# Reshaping a minibinder against a Thermomonas SRPBCC protein

Target, an SRPBCC family protein from Thermomonas (possibly a single domain): MANRNWVLAGMLVALPAIAEDVAFEGHTLEVDASREARPIMGMRGTRYSIPGSASQIVGRVQYCAAQQPAAITIESVDAEAGRLVAGSRAAYRQKGRRSVRARMTVETGEGNFLVVFTDLATASADTGGFAPLIQQDGAGWESALEAVIGIEQPLLDCMFR

Starting minibinder, 63 residues: EPIYMSEDLPIGATKEQLRDPEFVRAVAREALAPLVAAGYEIQTVRAYRRDDGTYRFYYRLKR

The predicted pose of the binder on its target:
Amino acid sequence: MANRNWVLAGMLVALPAIAEDVAFEGHTLEVDASREARPIMGMRGTRYSIPGSASQIVGRVQYCAAQQPAAITIESVDAEAGRLVAGSRAAYRQKGRRSVRARMTVETGEGNFLVVFTDLATASADTGGFAPLIQQDGAGWESALEAVIGIEQPLLDCMFR
Amino acid sequence: EPIYMSEDLPIGATKEQLRDPEFVRAVAREALAPLVAAGYEIQTVRAYRRDDGTYRFYYRLKR
């Protein structure tokens, strides 16, 4: 006697195989657990509450991001869609000097915004080449992500001033 | 060199209390006690309101 619920459960499991959510210091990491290296595909913050329309909040994000020209380079602003996209970067230390970079996307709604980091990569001064962050012991992904949180923090502080 | 961290803390504090820097630092000292014991100094603590009415705490630490 075959159970039809079993077949449906199998189909549902196959659909979400591309990402695993991992909690990290108040953020949600999207990890590709289908690959042995477990690359970290993104880091999503939380949706914050702040007064304003989606377009007004995008304008405030643009102003606040511009206060950090060394860490954030604004690439596009779409006030109608409630979206800002920027390149972001930080230096940090882990057995020498390292850099982390990420694409920062801010999505706004009525009275709210969410910051998401994607295209995460790290480089050492010795190699010069950026490689994806991987969720492996000893790979230093925690320090890299803490540096990315260091980019986010001044932006939030400006937004809530 | 500073270290940045964040976490969500479910607290029952009033908006007035969360505007008080002394109160916010006291909450952070309790939450970060293991790191303080390991020699970290808390430099900055901020609390930001989420859309569900809870707060996210952001910390800047120094070793």

The target site spanned helical residues Glu146, Gln153, Leu156, Asp157 and Phe160, strand residues His27 and Asn112, and loop residues Glu25, Gly26, Thr46 to Ser49, and Arg161. Every structure and binding effect described here was computed, not measured.

The starting binder could not be placed reliably on the target. Each round applied substitutions to the best design so far and was judged against it.

## Round 1

The substitutions p.Glu1Trp/p.Arg46Leu/p.Arg49Glu replaced three charged residues in the binder's first two strands, none with known contacts. The calculation disfavored the set. Placement remained uncertain, so no contact could explain the result.

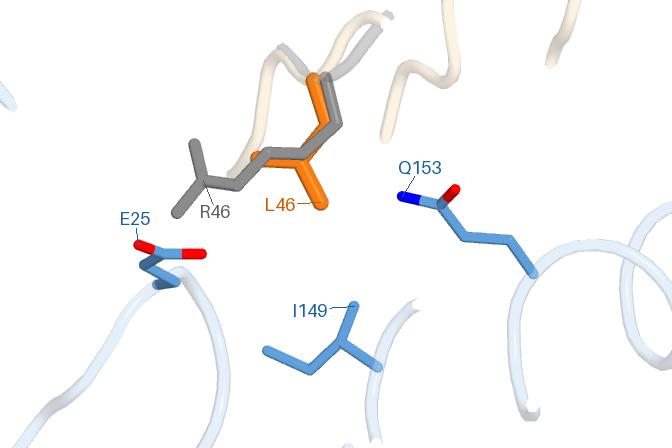
Close-up of p.Arg46Leu near target Glu25, Ile149 and Gln153, with the old binder overlaid on the new pose (old side chain gray, new orange, target blue). Each close-up shows one of several predicted models, with close polar atoms joined by dashes; the text counts only contacts that most of the models share.

## Round 2

Next, p.Glu7Tyr/p.Arg49Trp/p.Arg50Lys put two aromatic rings into the same strands, again at positions without assignable partners. This variant was disfavored, and no dependable pose emerged.

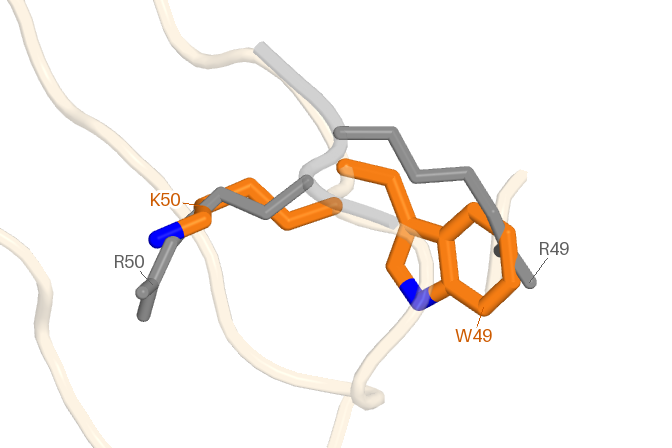
Overlay of p.Arg49Trp/p.Arg50Lys, with no target residue near enough to draw.

## Round 3

With p.Tyr48Asp/p.Arg49Lys/p.Arg56Glu, strands 2 and 3, whose contacts were unknown, each received an acid. The calculation disfavored the combination, and its binding mode stayed unresolved.

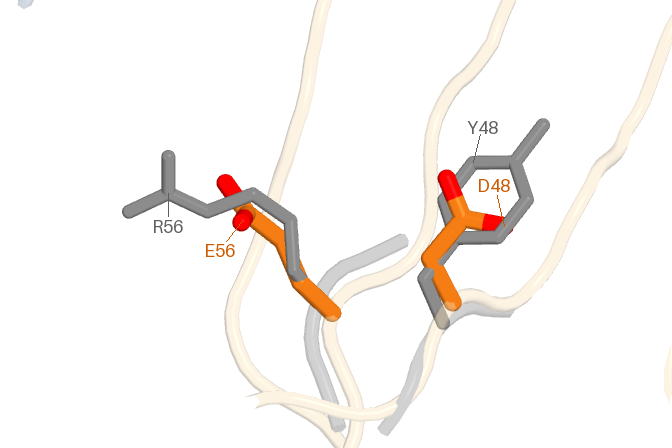
Overlay of p.Tyr48Asp/p.Arg56Glu, with no target residue in range.

## Round 4

The set p.Ile3Arg/p.Ser6Pro/p.Tyr48Asn altered three strand residues with no established contacts. It was disfavored and gave no reliable pose. Proline lacks a backbone NH and often disrupts strands, but its effect was not isolated.

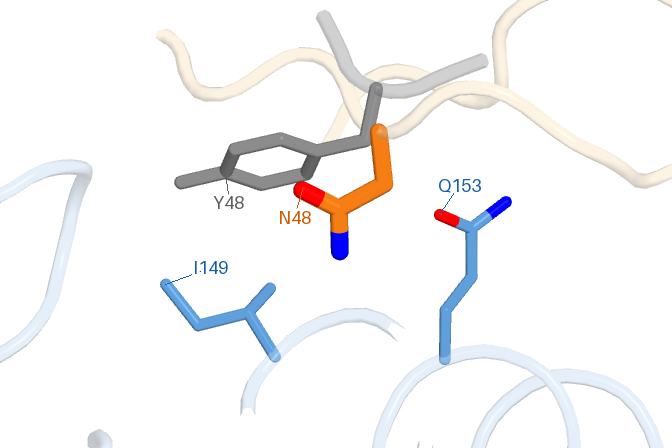
Overlay of p.Tyr48Asn near target Ile149 and Gln153.

## Round 5

On its own, p.Tyr48Asn swapped a strand 2 ring, its partners unknown, for a small amide. The calculation disfavored it. Although placement was still uncertain, this suggested that the tyrosine was useful.

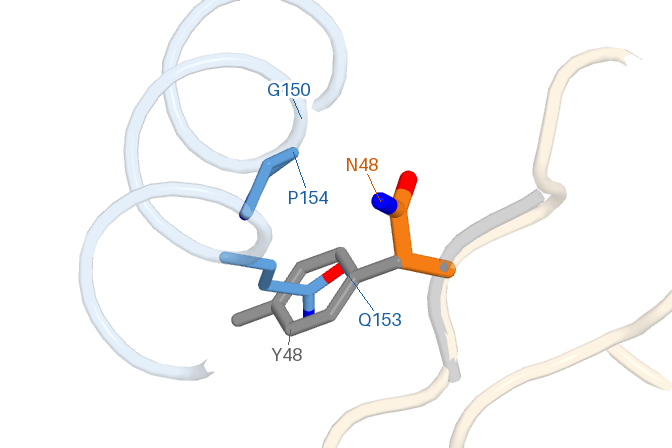
Overlay of p.Tyr48Asn near target Gly150, Gln153 and Pro154.

## Round 6

In strand 2, p.Arg46His replaced a long cation of unknown contacts with a shorter, mostly neutral ring. The change was disfavored, and there was no trustworthy pose to show why.

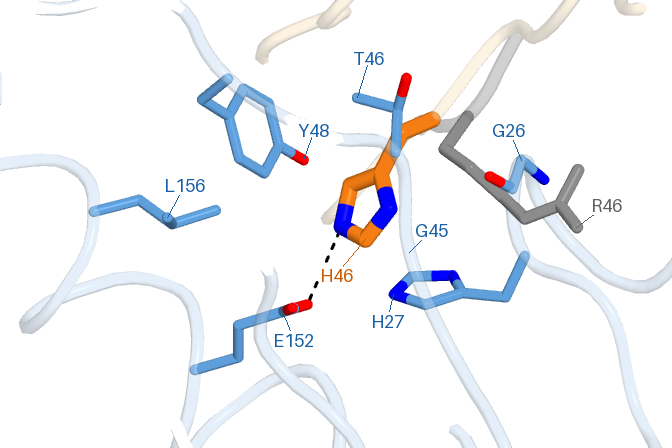
Overlay of p.Arg46His among target residues including His27, Tyr48 and Leu156.

## Round 7

The substitutions p.Ile3Val/p.Glu7Leu/p.Tyr48Phe removed a methylene, a charge and a hydroxyl from strand positions without defined partners. The calculation disfavored them, and the binder again found no settled position.

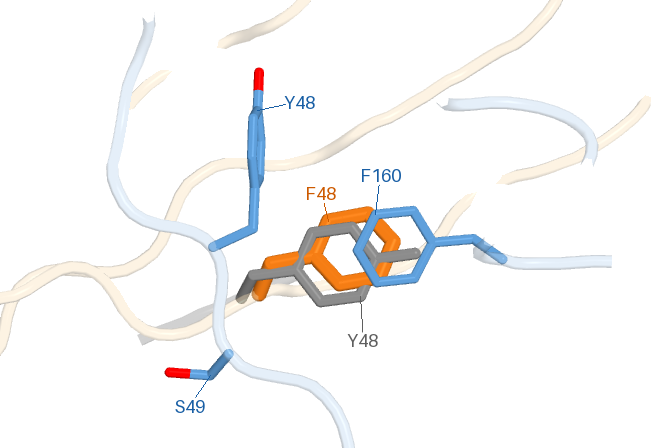
Overlay of p.Tyr48Phe near target Tyr48, Ser49 and Phe160.

## Round 8

In strand 1, p.Tyr4Arg exchanged a ring with no assignable contacts for a flexible cation. It was strongly favored by the calculation and became the best design so far.

The binder now had a credible pose, in which Arg4 lay against target Glu25 and Glu146 and formed a salt bridge with the latter. A positive charge between two acids probably helped fix the binder's orientation.

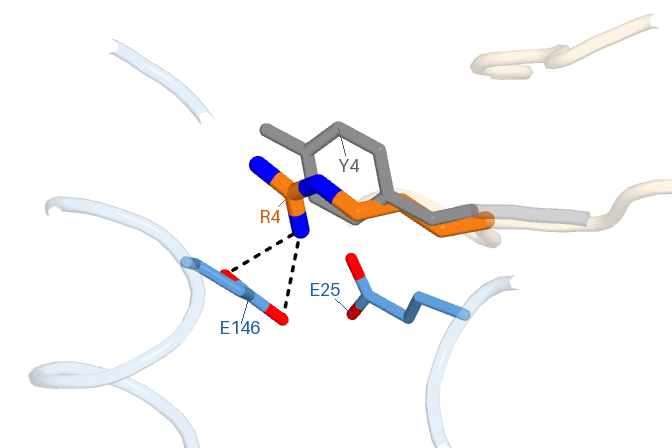
Overlay of p.Tyr4Arg beside target Glu25 and Glu146.

## Round 9

The pair p.Arg49Lys/p.Asp51Ile changed strand 2 and the following loop. Binder Arg49 had touched target Ser49, and binder Asp51 target Arg47, each with a backbone-to-backbone hydrogen bond. The pair was favored and carried forward.

Both bonds persisted, as backbone pairing can when side chains change, and Ile51 also reached target Asn112. That extra packing may have helped, though the two substitutions were not separated.

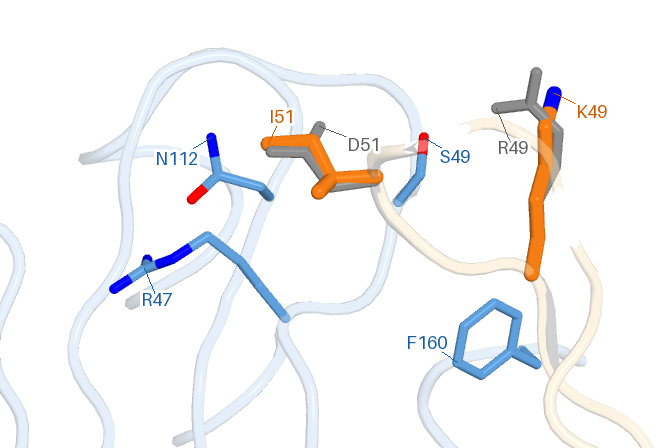
Close-up of p.Arg49Lys/p.Asp51Ile with target Arg47, Ser49, Asn112 and Phe160.

## Round 10

In strand 3, p.Arg56Met/p.Tyr58Phe removed two polar groups. Binder Arg56 had touched target Thr46 and hydrogen-bonded to the Gly26 backbone. Binder Tyr58 had rested on target Gly26 and His27 and hydrogen-bonded to target Tyr48. The calculation strongly disfavored the pair.

Met56 still met target Gly26 and Thr46, and Phe58 met His27 and Gln153, but both hydrogen bonds vanished. So did the Arg4 salt bridge and a bond from binder Arg19 to the target Arg161 backbone. The polar groups may have kept the wider interface aligned.

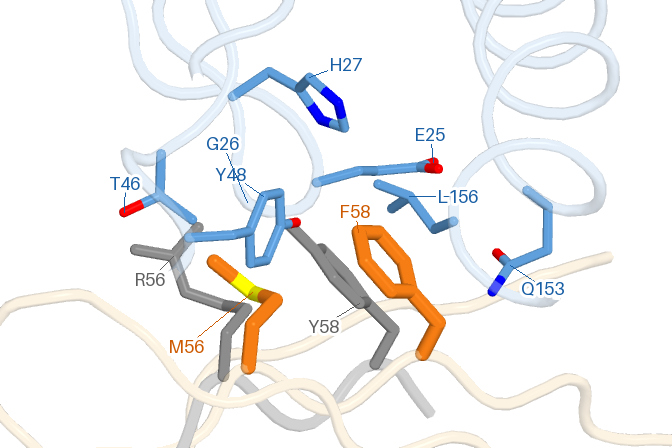
Close-up of p.Arg56Met/p.Tyr58Phe with target residues including Gly26, His27, Thr46 and Tyr48.

## Round 11

The pair p.Arg4Met/p.Ile51Ala changed the binder's salt-bridge partner for target Glu146 and shortened the residue touching target Arg47 and Asn112. It was heavily disfavored.

Met4 lay against target Gln153, away from the acids, while Ala51 kept its backbone bond but lost Asn112. Either loss could have contributed, and new bonds from binder Ser6 to the target backbone evidently did not compensate.

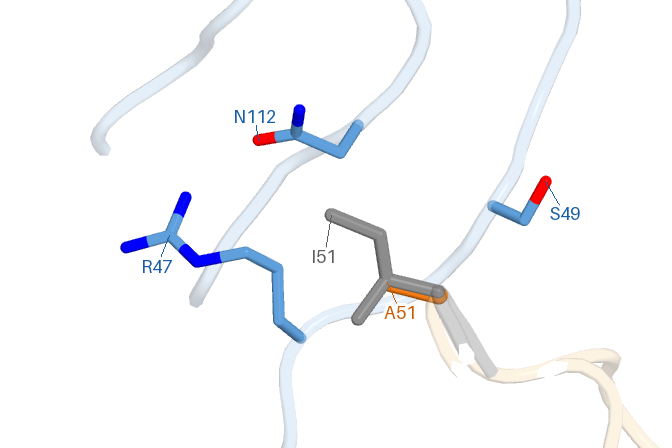
Close-up of p.Ile51Ala with target Arg47, Ser49 and Asn112.

## Round 12

With p.Arg4Leu/p.Tyr48Met, two binder residues became aliphatic. Arg4 had engaged the target's acid pair, while Tyr48 had nestled against target Tyr48, Leu156 and Phe160 and hydrogen-bonded to Asp157. The calculation disfavored this by a wide margin.

The pose shifted, and Leu4 met target Gln153 and Pro154. Met48 kept the hydrophobic contacts without the hydrogen bond, and binder Arg46 approached the like-charged target Arg161. Losing two polar anchors plausibly let the binder slide.

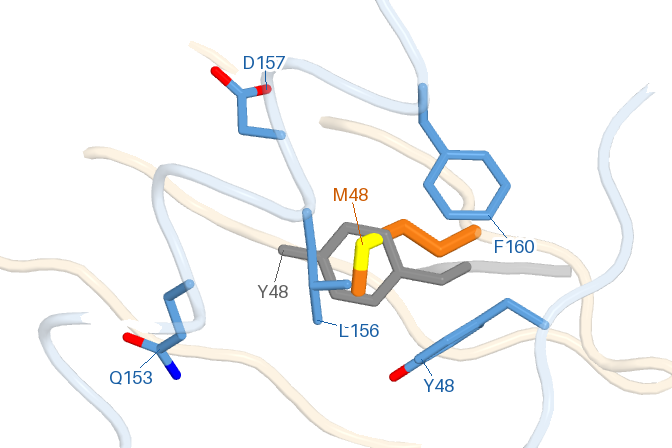
Close-up of p.Tyr48Met with target Tyr48, Gln153, Leu156, Asp157 and Phe160.

## Round 13

In helix 2, p.Val24Leu enlarged a residue with no lasting target contact. The calculation was essentially indifferent, and the change was not kept. Leucine likewise stayed clear of the target.

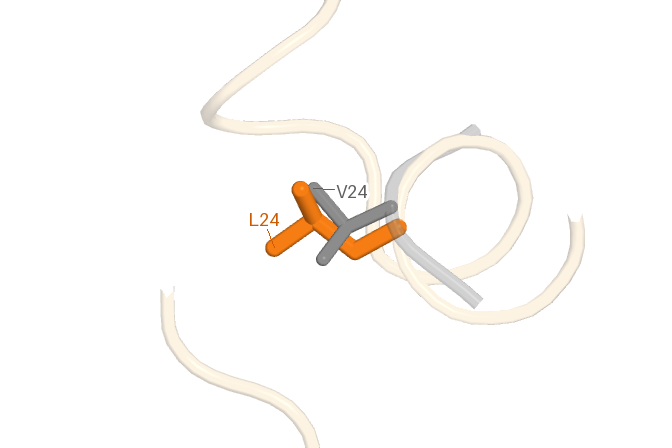
Close-up of p.Val24Leu, with no target residue nearby.

## Round 14

The set p.Pro2Ile/p.Pro10Arg/p.Val24Leu replaced prolines in strand 1 and a loop, together with the helix 2 valine. None had steadily touched the target. The calculation favored the set, making it the best design so far.

The new residues made no steady contacts either, so the interface did not explain the gain. Since Leu24 alone had been neutral, the proline replacements may have mattered, perhaps through the binder's own fold.

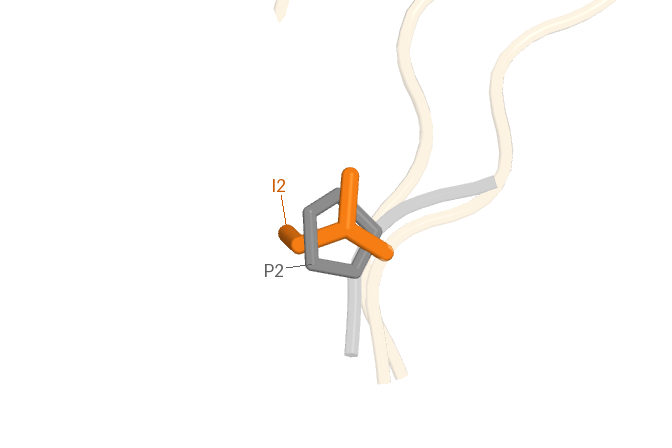
Close-up of p.Pro2Ile, with no target residue close enough to show.

## Round 15

The single substitution p.Arg4Phe placed a neutral ring where arginine had touched target Glu25 and bridged to Glu146. It was disfavored by the calculation.

Phe4 touched both acids but could form no salt bridge. Together with the tyrosine, methionine and leucine variants, this suggested that the position needed charge more than bulk.

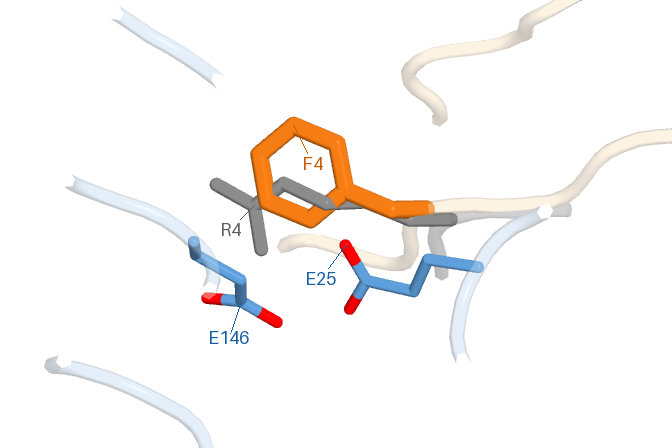
Close-up of p.Arg4Phe beside target Glu25 and Glu146.

## Round 16

The pair p.Arg19Phe/p.Arg46Thr removed two binder arginines. Arg19, in helix 1, had only grazed target Phe160 and Arg161, whereas Arg46 had leaned on target Gln153 and formed a salt bridge with Asp157. The calculation strongly disfavored the variant.

Phe19 made fuller contact with both its neighbors, but the short Thr46 scarcely reached its own. The broken salt bridge was a likely cause, although Phe19 could not be excluded.

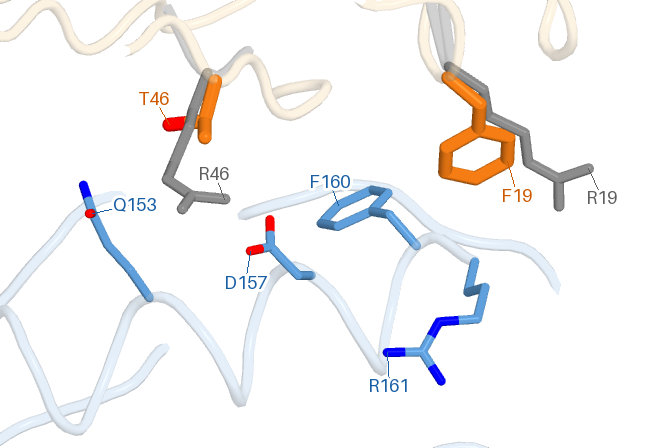
Close-up of p.Arg19Phe/p.Arg46Thr with target Gln153, Asp157, Phe160 and Arg161.

## Round 17

In helix 1, p.Lys15Asn removed a charge that had no persistent target partner. It was neither favored nor disfavored, and was dropped. Asparagine gained no steady contact, consistent with a position outside the interface.

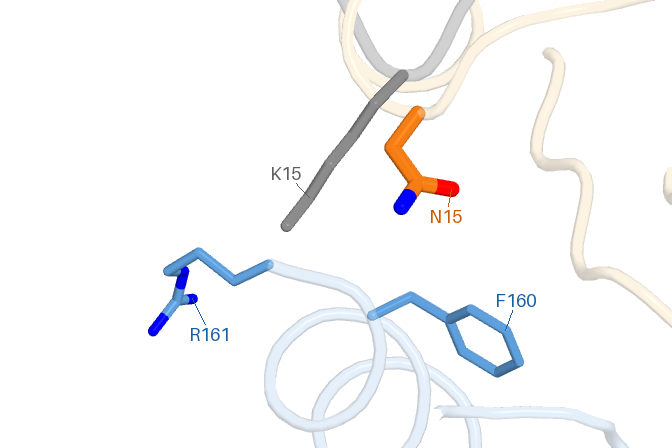
Close-up of p.Lys15Asn near target Phe160 and Arg161.

## Round 18

The substitution p.Arg19Lys kept the charge of the helix 1 residue that brushed target Phe160 and Arg161. The calculation showed little preference, so arginine stayed. Lys19 lay against target Arg161, a peripheral contact that apparently added little.

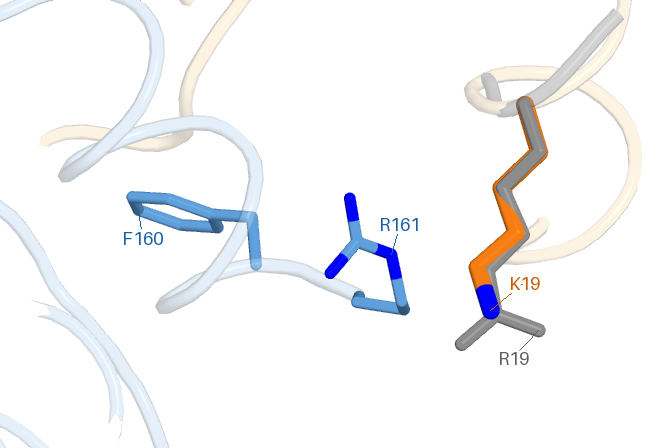
Close-up of p.Arg19Lys with target Phe160 and Arg161.

## What the predictions favor

The best design overall came from round 14: EIIRMSEDLRIGATKEQLRDPEFLRAVAREALAPLVAAGYEIQTVRAYKRIDGTYRFYYRLKR

It carried p.Pro2Ile/p.Tyr4Arg/p.Pro10Arg/p.Val24Leu/p.Arg49Lys/p.Asp51Ile, had a confidently predicted interface, and was strongly favored over the start.

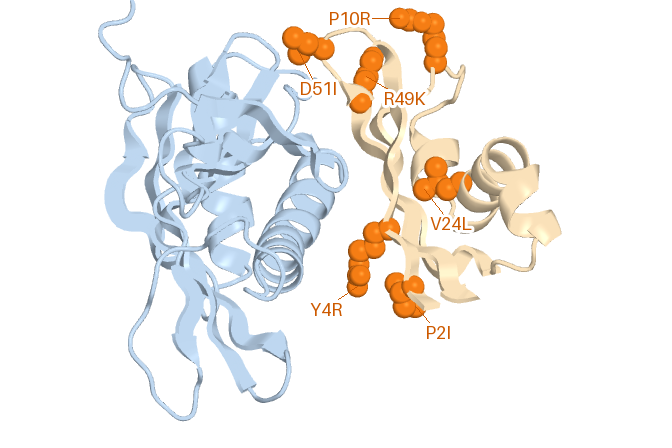
The final complex, with the target pale blue, the binder pale orange and the side chains that differ from the start as orange spheres.

The predictions favored a binder that met the target's acids with long cations: Arg4 for target Glu146 and Glu25, the best-supported preference, and Arg46 for target Asp157. Position 48 suited tyrosine, whose ring covered target Tyr48, Leu156 and Phe160 while it hydrogen-bonded to Asp157.

Binder Lys49 and Ile51 paired their backbones with target Ser49 and Arg47, and the bulk of Ile51 extended to Asn112. Hydrogen-bonding side chains completed the modelled interface: binder Ser6 and Arg56 to the target Gly26 backbone, Arg50 to target Thr46, and Tyr58 to target Tyr48.

The calculations argued against neutral residues at position 4, shorter ones at 46, replacing binder Tyr48, and stripping the polar groups from 56 and 58 together, though several of these changes were tested only in combination. Where hydrophobic packing took the place of a salt bridge or side-chain hydrogen bond, predicted binding suffered.